# Shaping a nanobody against integration host factor subunit alpha

The starting design is a nanobody that lies across a mostly helical face of its target, integration host factor subunit alpha, a bacterial DNA-bending protein from Pseudomonadota.

Target: MGKSVIRADLAESIYQQIGLSRSESADIVATILEEVSLSLEKGETVKISSFGSFSVRSKSERIGRNPKTGQEVPITPRRVLSFRPSHILRDRLNDD

Starting nanobody: QVQLVESGGGLVQAGGSLRLSCAASGSTFGINIMGWYRQAPGKQRDFLAVIISDRFTHYADSVKGRFTISRDNAKNTAYLQMNSLKVEDTAVYYCAAGRLGSSSPPYWGQGTQVTVSS

Co-folded model of the target and the binder:
């Protein structure tokens, strides 16, 4: 099983690839995540070329039931984030 | 092998503008990070701007608001639009390109001279 990639690993890759300081590389990662987050908060789709798109979808309010008490409770409306990989990314996952 | 060739440098008066180009050729598939640097005589190379996935940009404070990086993926070319140039911007400007997550070192161009006269 692979290990998890964290923000620091992304920043290290930027440092190694283009020679920015580690501090600047970390700032870049933070800026990317913030820009993506802000766009999604507005309900906008974030398309990243050759990678995929993130989109936000609303789910309607509905009635659920507490499985322990049987009491009906409303399930409040919420927004759901989804990711759709690009064709290029999907091909990379299955490339030789 | 990827080759980077910078162009667009030259002599310009203070307050003027220049647009630098960095054309990538060769095995360019997967290049997803490109950046601009400069080096004045006797100084260390300074980071200026980077573009990631032809979308996310980051700038050094010294050029923020004056310089704009962009990329045309169809031409495998990055650009640096430099406005409001100052004598202090005089340097050799270098382009770099790489693949995030790769263990291979980044590629560098040979540089283009920019000279800003007062």
């Amino acid at each position: 099983m692979g290990k998890s990639v964290i923000r620091a690993d992304l920043a290290e890759s930027i440092y190694q690839q283009i020679g920015l300081s580690r501090s600047e590389s970390a700032d870049i990662v933070a800026t990317i995540l913030e820009e993506v987050s802000l766009s999604l908060e507005k309900g906008e789709t974030v398309k990243i070329s050759s990678f995929g798109s993130f989109s936000v979808r609303s789910k309607s309010e509905r009635i659920g039931r507490n499985p322990k008490t049987g009491q009906e409770v409303p399930i409040t409306p919420r927004r759901v984030l989804s990711f759709r990989p690009s064709h290029i990314l999907r091909d990379r996952l299955n490339d030789d | 092998q990827v080759q980077l060739v910078e162009s667009g440098g030259g002599l310009v008066q203070a307050g003027g503008s220049l647009r630098l180009s960095c054309a990538a050729s060769g095995s360019t598939f997967g290049i997803n990070i490109m950046g601009w640097y400069r080096q004045a005589p006797g100084k260390q190379r300074d980071f200026l701007a980077v573009i990631i996935s032809d979308r996310f940009t980051h700038y050094a404070d010294s050029v923020k608001g004056r310089f704009t990086i962009s990329r045309d993926n169809a031409k495998n070319t990055a650009y640096l639009q430099m406005n409001s140039l100052k004598v202090e911007d005089t340097a050799v400007y270098y382009c770099a390109a790489g693949r995030l997550g790769s263990s291979s070192p980044p590629y560098w161009g040979q540089g283009t001279q920019v000279t800003v006269s007062s």

Residues are numbered sequentially along each chain, without an antibody numbering scheme. The structures and binding outcomes described here are all computer predictions, not measurements.

The nanobody's CDR3 loop runs along target S13, I14 and Q17, making backbone hydrogen bonds to the two polar residues. Its CDR1 residue I33 and framework residues Y37 and F47 cover target I14, I18 and L20, while CDR2 lies over target I28, I32, V36 and I48. Each variant is built from and compared with the working design, the best obtained so far.

## CDR3 and the surface around target Q17

V50D/P106L is far less likely to bind, by the model, and is set aside. Binder V50 rested against target I18 and I28, and P106 against target Q17. The variant has no reliable pose. Burying aspartate between isoleucines is plausibly costly, but its effect cannot be separated from that of the leucine.

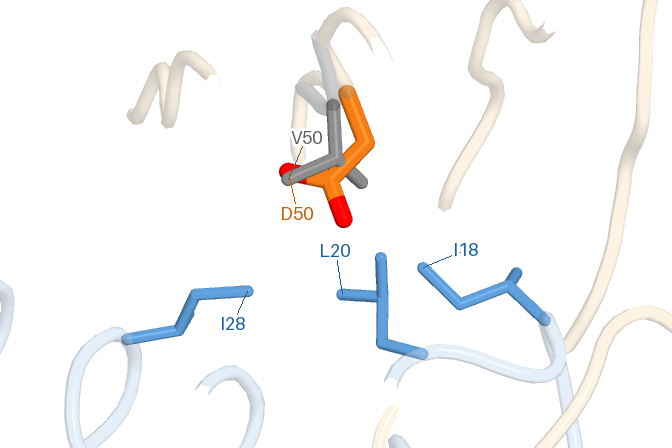
V50D is overlaid on the earlier pose near target I18, L20 and I28, with the old side chain gray, the new one orange and target residues blue. Throughout, dashed lines are the polar contacts of just the one model drawn; a bond that most other predictions lack is treated as absent in the text.

L100I/P106G is expected to enhance affinity and becomes the working design. Binder I100 keeps leucine's contact with target I14 but leaves S13. Where proline leaned on target Q17, glycine makes a backbone-to-backbone hydrogen bond, and binder A96 and W108 now reach target I18, while I52 reaches target I32. Glycine's flexibility may let the loop settle closer, although either substitution could be responsible.

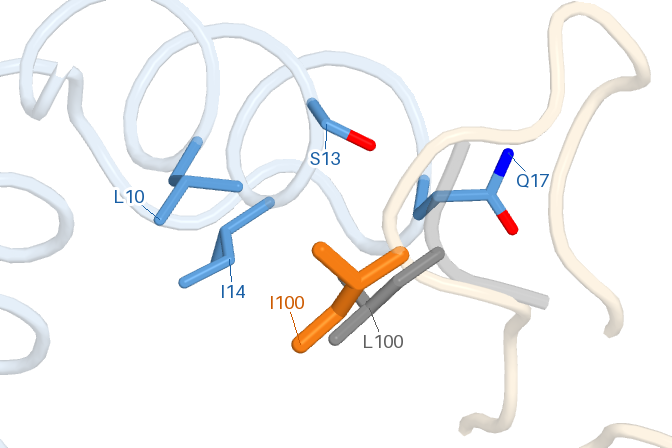
L100I is shown with target L10, S13, I14 and Q17.

With R99Y/G106D, predicted affinity falls sharply. Both original binder residues hydrogen-bonded to target Q17 through their backbones, and the variant cannot be placed with confidence. Aspartate may disturb a loop shape that glycine allows, but the tyrosine could also contribute.

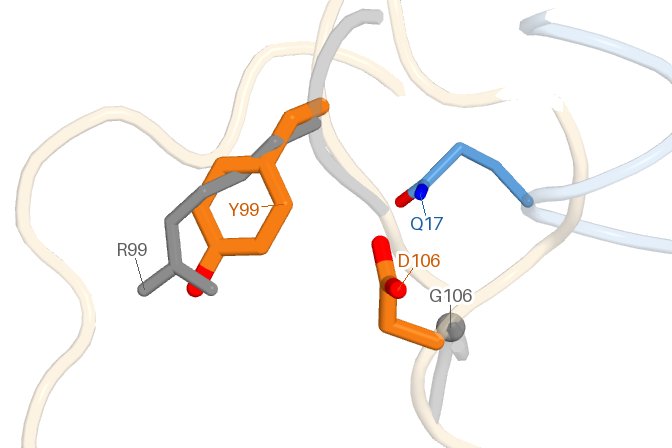
R99Y/G106D is overlaid on the earlier pose beside target Q17.

R99N/G106Q is predicted to bind more weakly. Binder N99 preserves the backbone bond to target Q17, while Q106 trades glycine's bond for packing on target Q17 and I18 and a bond to the I18 backbone. However, binder I33, I52 and A96 lose their respective contacts with target I14, I32 and I18. The new polar contact may come at the expense of hydrophobic fit.

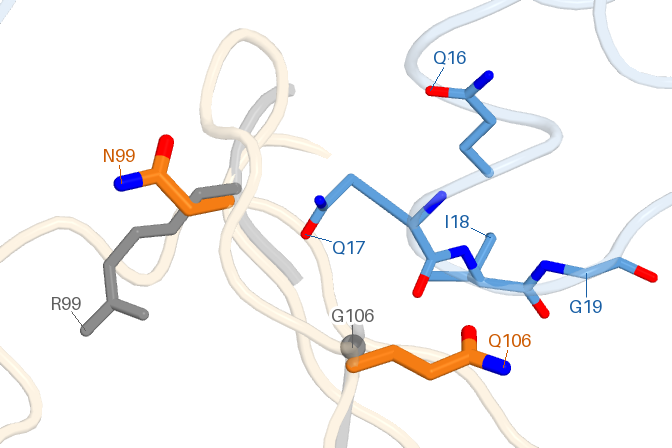
R99N/G106Q is shown with target Q16, Q17, I18 and G19.

## The hydrophobic patch under CDR2 and the CDR3 rim

F56H is expected to reduce affinity greatly. In the working design, this CDR2 phenylalanine covers target I32, E35, V36 and I48. Histidine stays on I32 and E35 and hydrogen-bonds to the glutamate, but reaches neither V36 nor I48. A smaller, more polar ring seems a poor cover for this largely nonpolar patch.

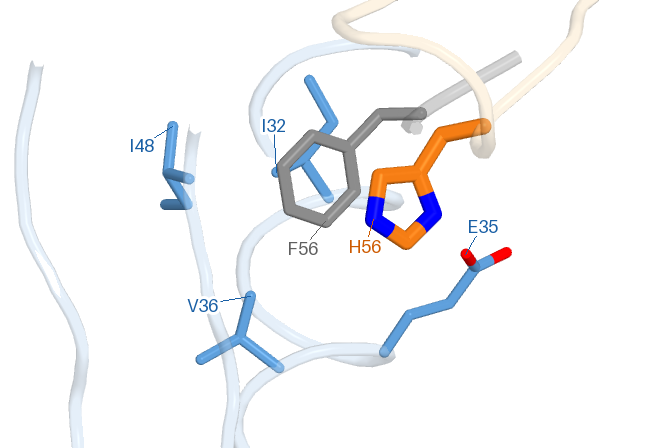
F56H is shown with target I32, E35, V36 and I48.

Predicted affinity also falls with P105L. Proline and leucine both merely graze target Q17, so the contacts do not explain the result. Proline may help hold CDR3 in shape.

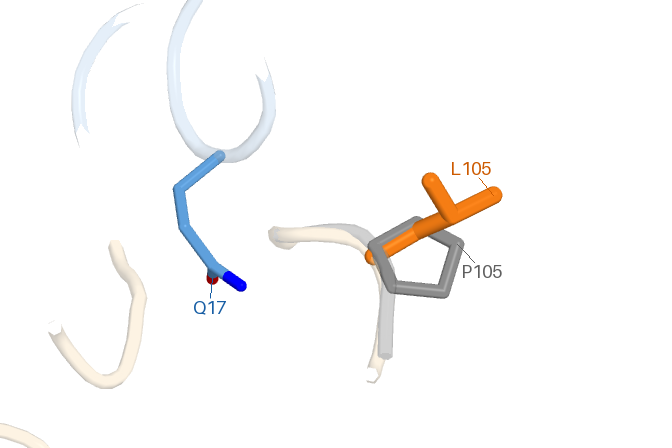
P105L is shown near target Q17, with the earlier binder overlaid on the new pose.

S53G/G101S is predicted to bind much more weakly. Binder position 53 loses its faint contact with target I48 and S49, position 101 keeps its backbone bond to target S13, and binder R55 gains contact with target V46. Such small changes do not account for the drop, which may reflect altered backbone preferences in either loop.

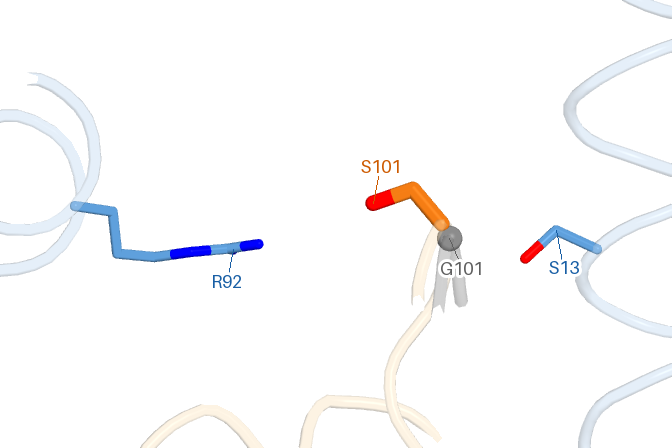
G101S is shown with target S13 and R92.

F56W raises predicted affinity and is carried forward. Like histidine, tryptophan hydrogen-bonds to target E35 and gives up V36, but it keeps both I32 and I48. The comparison suggests that the bond is useful when the ring is also large enough to span the patch. Elsewhere, binder Y37 gains a bond to the backbone of target L20, I52 reaches target I28, and I100 reaches target L10.

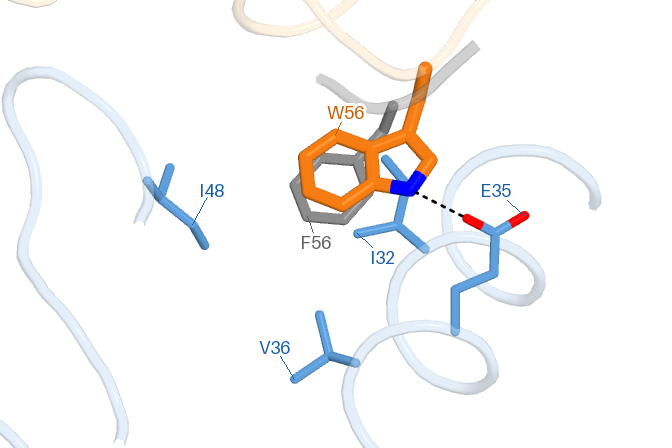
F56W is shown with target I32, E35, V36 and I48.

R99Y, now made alone, is less likely to bind, by the model. Tyrosine retains the backbone bond to target Q17 and adds one to S13, while binder S102 switches its bond from target Q17 to S13. The contacts offer no clear cause, though arginine's flexibility or charge may matter even where the interface uses its backbone.

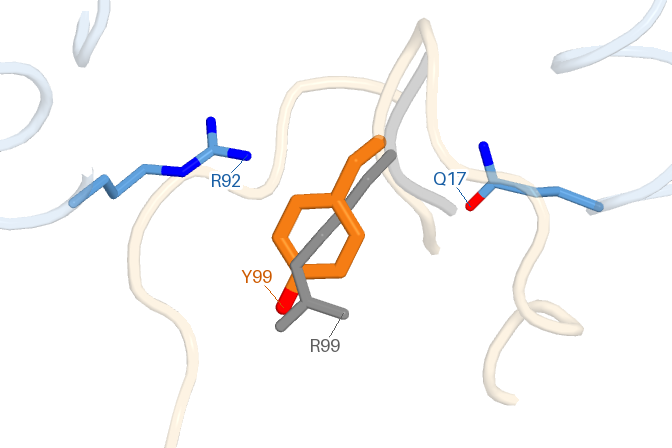
R99Y is shown with target Q17 and R92.

## Side-chain fit along the target helices

F29S/I52V is predicted to bind more tightly and becomes the working design. In CDR1, phenylalanine lay against target I88 and R92, which serine only brushes. In CDR2, valine keeps isoleucine's contacts with target I28 and I32, and nearby binder H58 moves from target I28 to E24. Smaller side chains may let the nanobody seat better, but neither substitution can be credited separately.

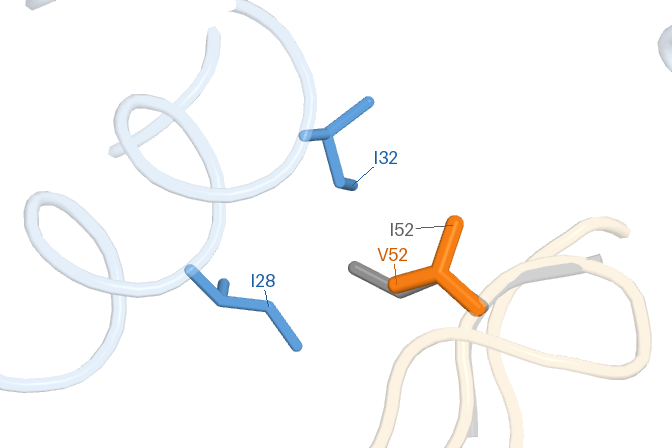
I52V is shown with target I28 and I32.

V50R/V52L is expected to reduce affinity severely and yields no dependable pose. Binder V50 sat at the edge of target I18, L20 and I28, with V52 against target I28 and I32. Like aspartate earlier, arginine would put a charge on a hydrophobic surface, a likely liability, though again a second substitution accompanies it.

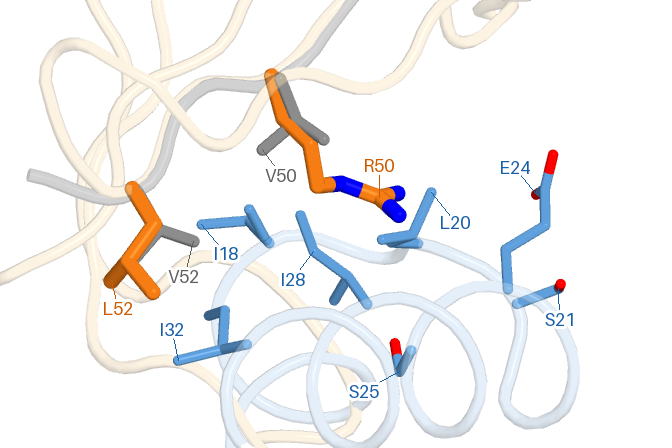
V50R/V52L is overlaid on the earlier pose among target I18, L20, S21, E24, S25, I28 and I32.

The reversion I100L causes a large fall in predicted affinity. Isoleucine contacts target L10 and I14, whereas leucine reaches only I14, and binder I33 also loses target I14 and I18. Because the two side chains are isomers, this points to shape: branching close to the backbone appears to suit this helix face.

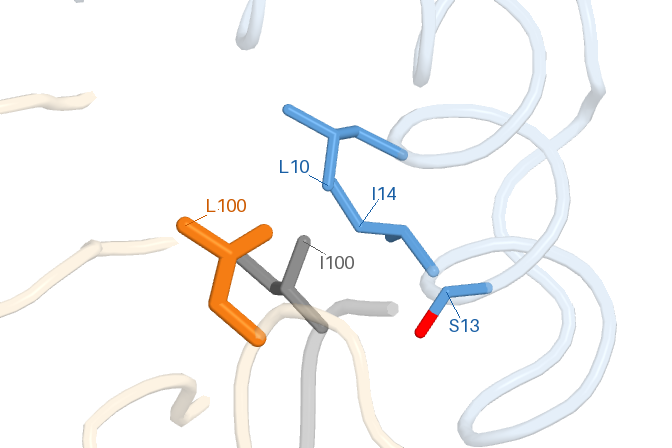
I100L is shown with target L10, S13 and I14.

W56F/G106S is far less likely to bind, by the model. Phenylalanine regains target V36 but cannot hydrogen-bond to E35. Serine packs against target Q17 and bonds to its backbone, where glycine by now makes only slight contact. Meanwhile, binder Y37 and H58 lose their bonds to target L20 and E24, and V52 leaves target I28, so the local gains apparently fail to offset wider losses.

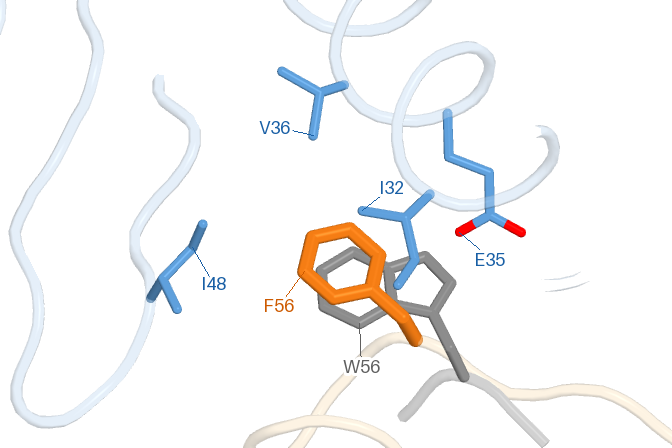
W56F is shown with target I32, E35, V36 and I48.

I33Q/A96S is predicted to bind more weakly. Glutamine keeps target I18 and bonds to Q17 but loses I14, while serine fails to hold alanine's contact with target I18. Binder V52 and I100 also slip from target I28 and L10, respectively. Both substitutions add polarity beside target isoleucines, which probably prefer nonpolar partners.

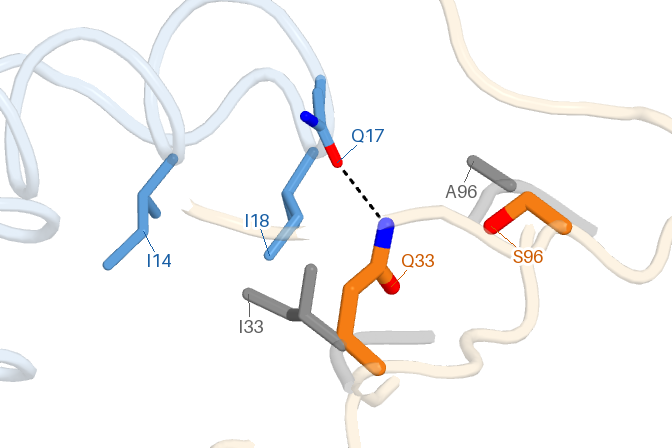
I33Q/A96S is shown with target I14, Q17 and I18.

## CDR2 between target E24 and I48

With V52L/R55K, predicted affinity drops steeply. Leucine contacts target I28 and I32 just as valine does, and lysine loses arginine's light touch on target V46 and K47. Binder H58 forfeits its packing and hydrogen bond with target E24, and W108 leaves target I18. The bulkier leucine may shift the pose, although the lysine cannot be excluded as a cause.

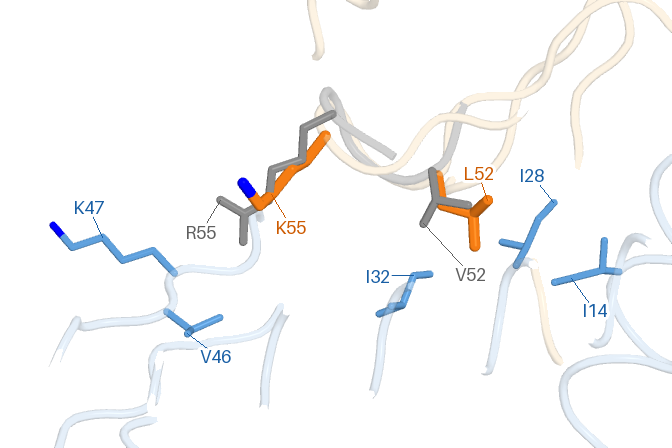
V52L/R55K is shown with target I14, I28, I32, V46 and K47.

W56F on its own is expected to reduce affinity. Contact with target V36 again replaces the bond to E35, while binder V52 loses target I28 and H58 loses its bond to target E24. This supports tryptophan at position 56. The decline is smaller than with W56F/G106S, suggesting that serine at 106 carries its own cost.

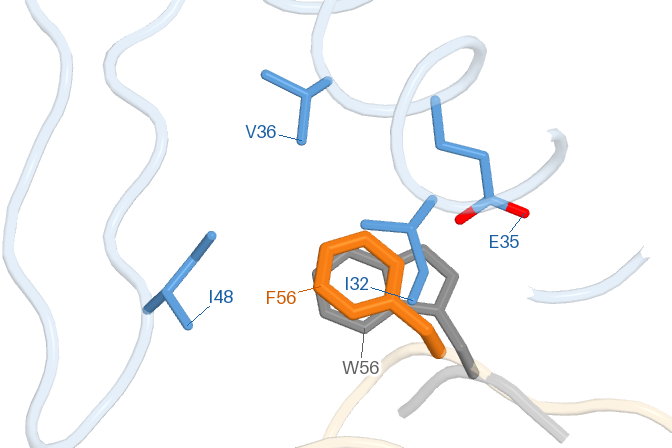
W56F is shown with target I32, E35, V36 and I48.

V52F/W56L is predicted to bind far more weakly. Binder F52 keeps target I32 but reaches I48 instead of I28, while L56 packs on target I32 and E35 without the hydrogen bond or the I48 contact. Binder H58 and I100 also lose target E24 and L10, respectively. Moving the aromatic bulk from position 56 to 52 seems to spoil the fit.

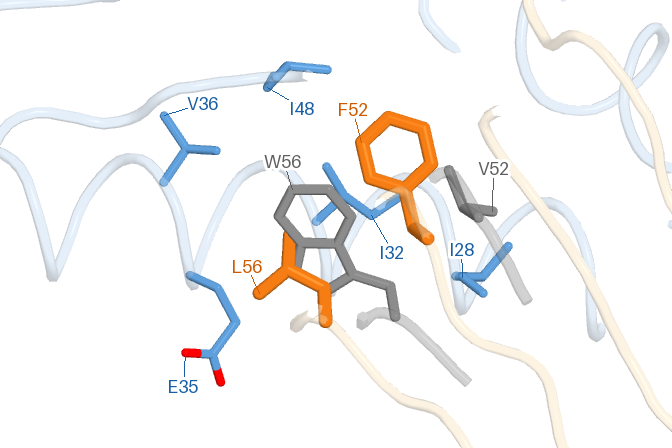
V52F/W56L is shown with target I28, I32, E35, V36 and I48.

## The resulting interface

The best design overall carries F29S/I52V/F56W/L100I/P106G. Its predicted affinity is far higher than that of the starting design, and its modelled interface is moderately confident.

Final nanobody: QVQLVESGGGLVQAGGSLRLSCAASGSTSGINIMGWYRQAPGKQRDFLAVIVSDRWTHYADSVKGRFTISRDNAKNTAYLQMNSLKVEDTAVYYCAAGRIGSSSPGYWGQGTQVTVSS

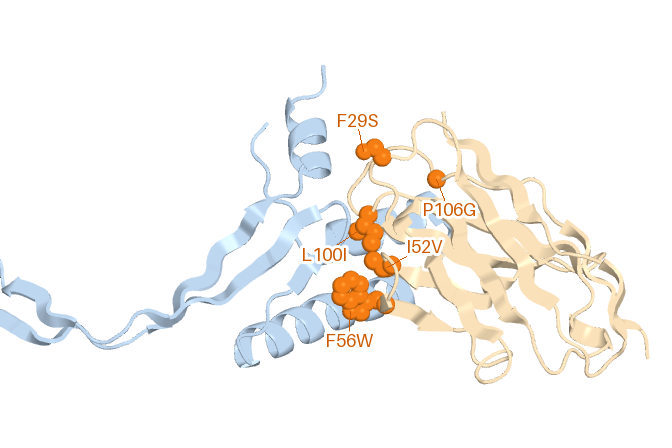
The final complex is shown with the target pale blue, the binder pale orange and the side chains that differ from the start as orange spheres.

The predictions favor closely fitted nonpolar side chains over this target's hydrophobic face, with hydrogen bonds around the edges. The clearest preferences are tryptophan at binder position 56, spanning target I32 and I48 while bonding to E35, and isoleucine at 100, against target L10 and I14. Evidence from paired substitutions also favors compact valine at 52 over target I28 and I32, nonpolar residues at 33 and 96 beside target I18, and glycine at 106. Binder position 29 needs no large side chain.

In the model, binder Y37, F47 and W108 hold the region around target I18 and L20, H58 bonds to target E24, and the backbone of binder residues 99, 101 and 102 engages target S13 and Q17. Binder R99 and P105 are best retained. The predictions argue against charge at position 50, extra bulk at 52, a smaller side chain at 56, and new hydrogen bonds gained at the expense of hydrophobic packing.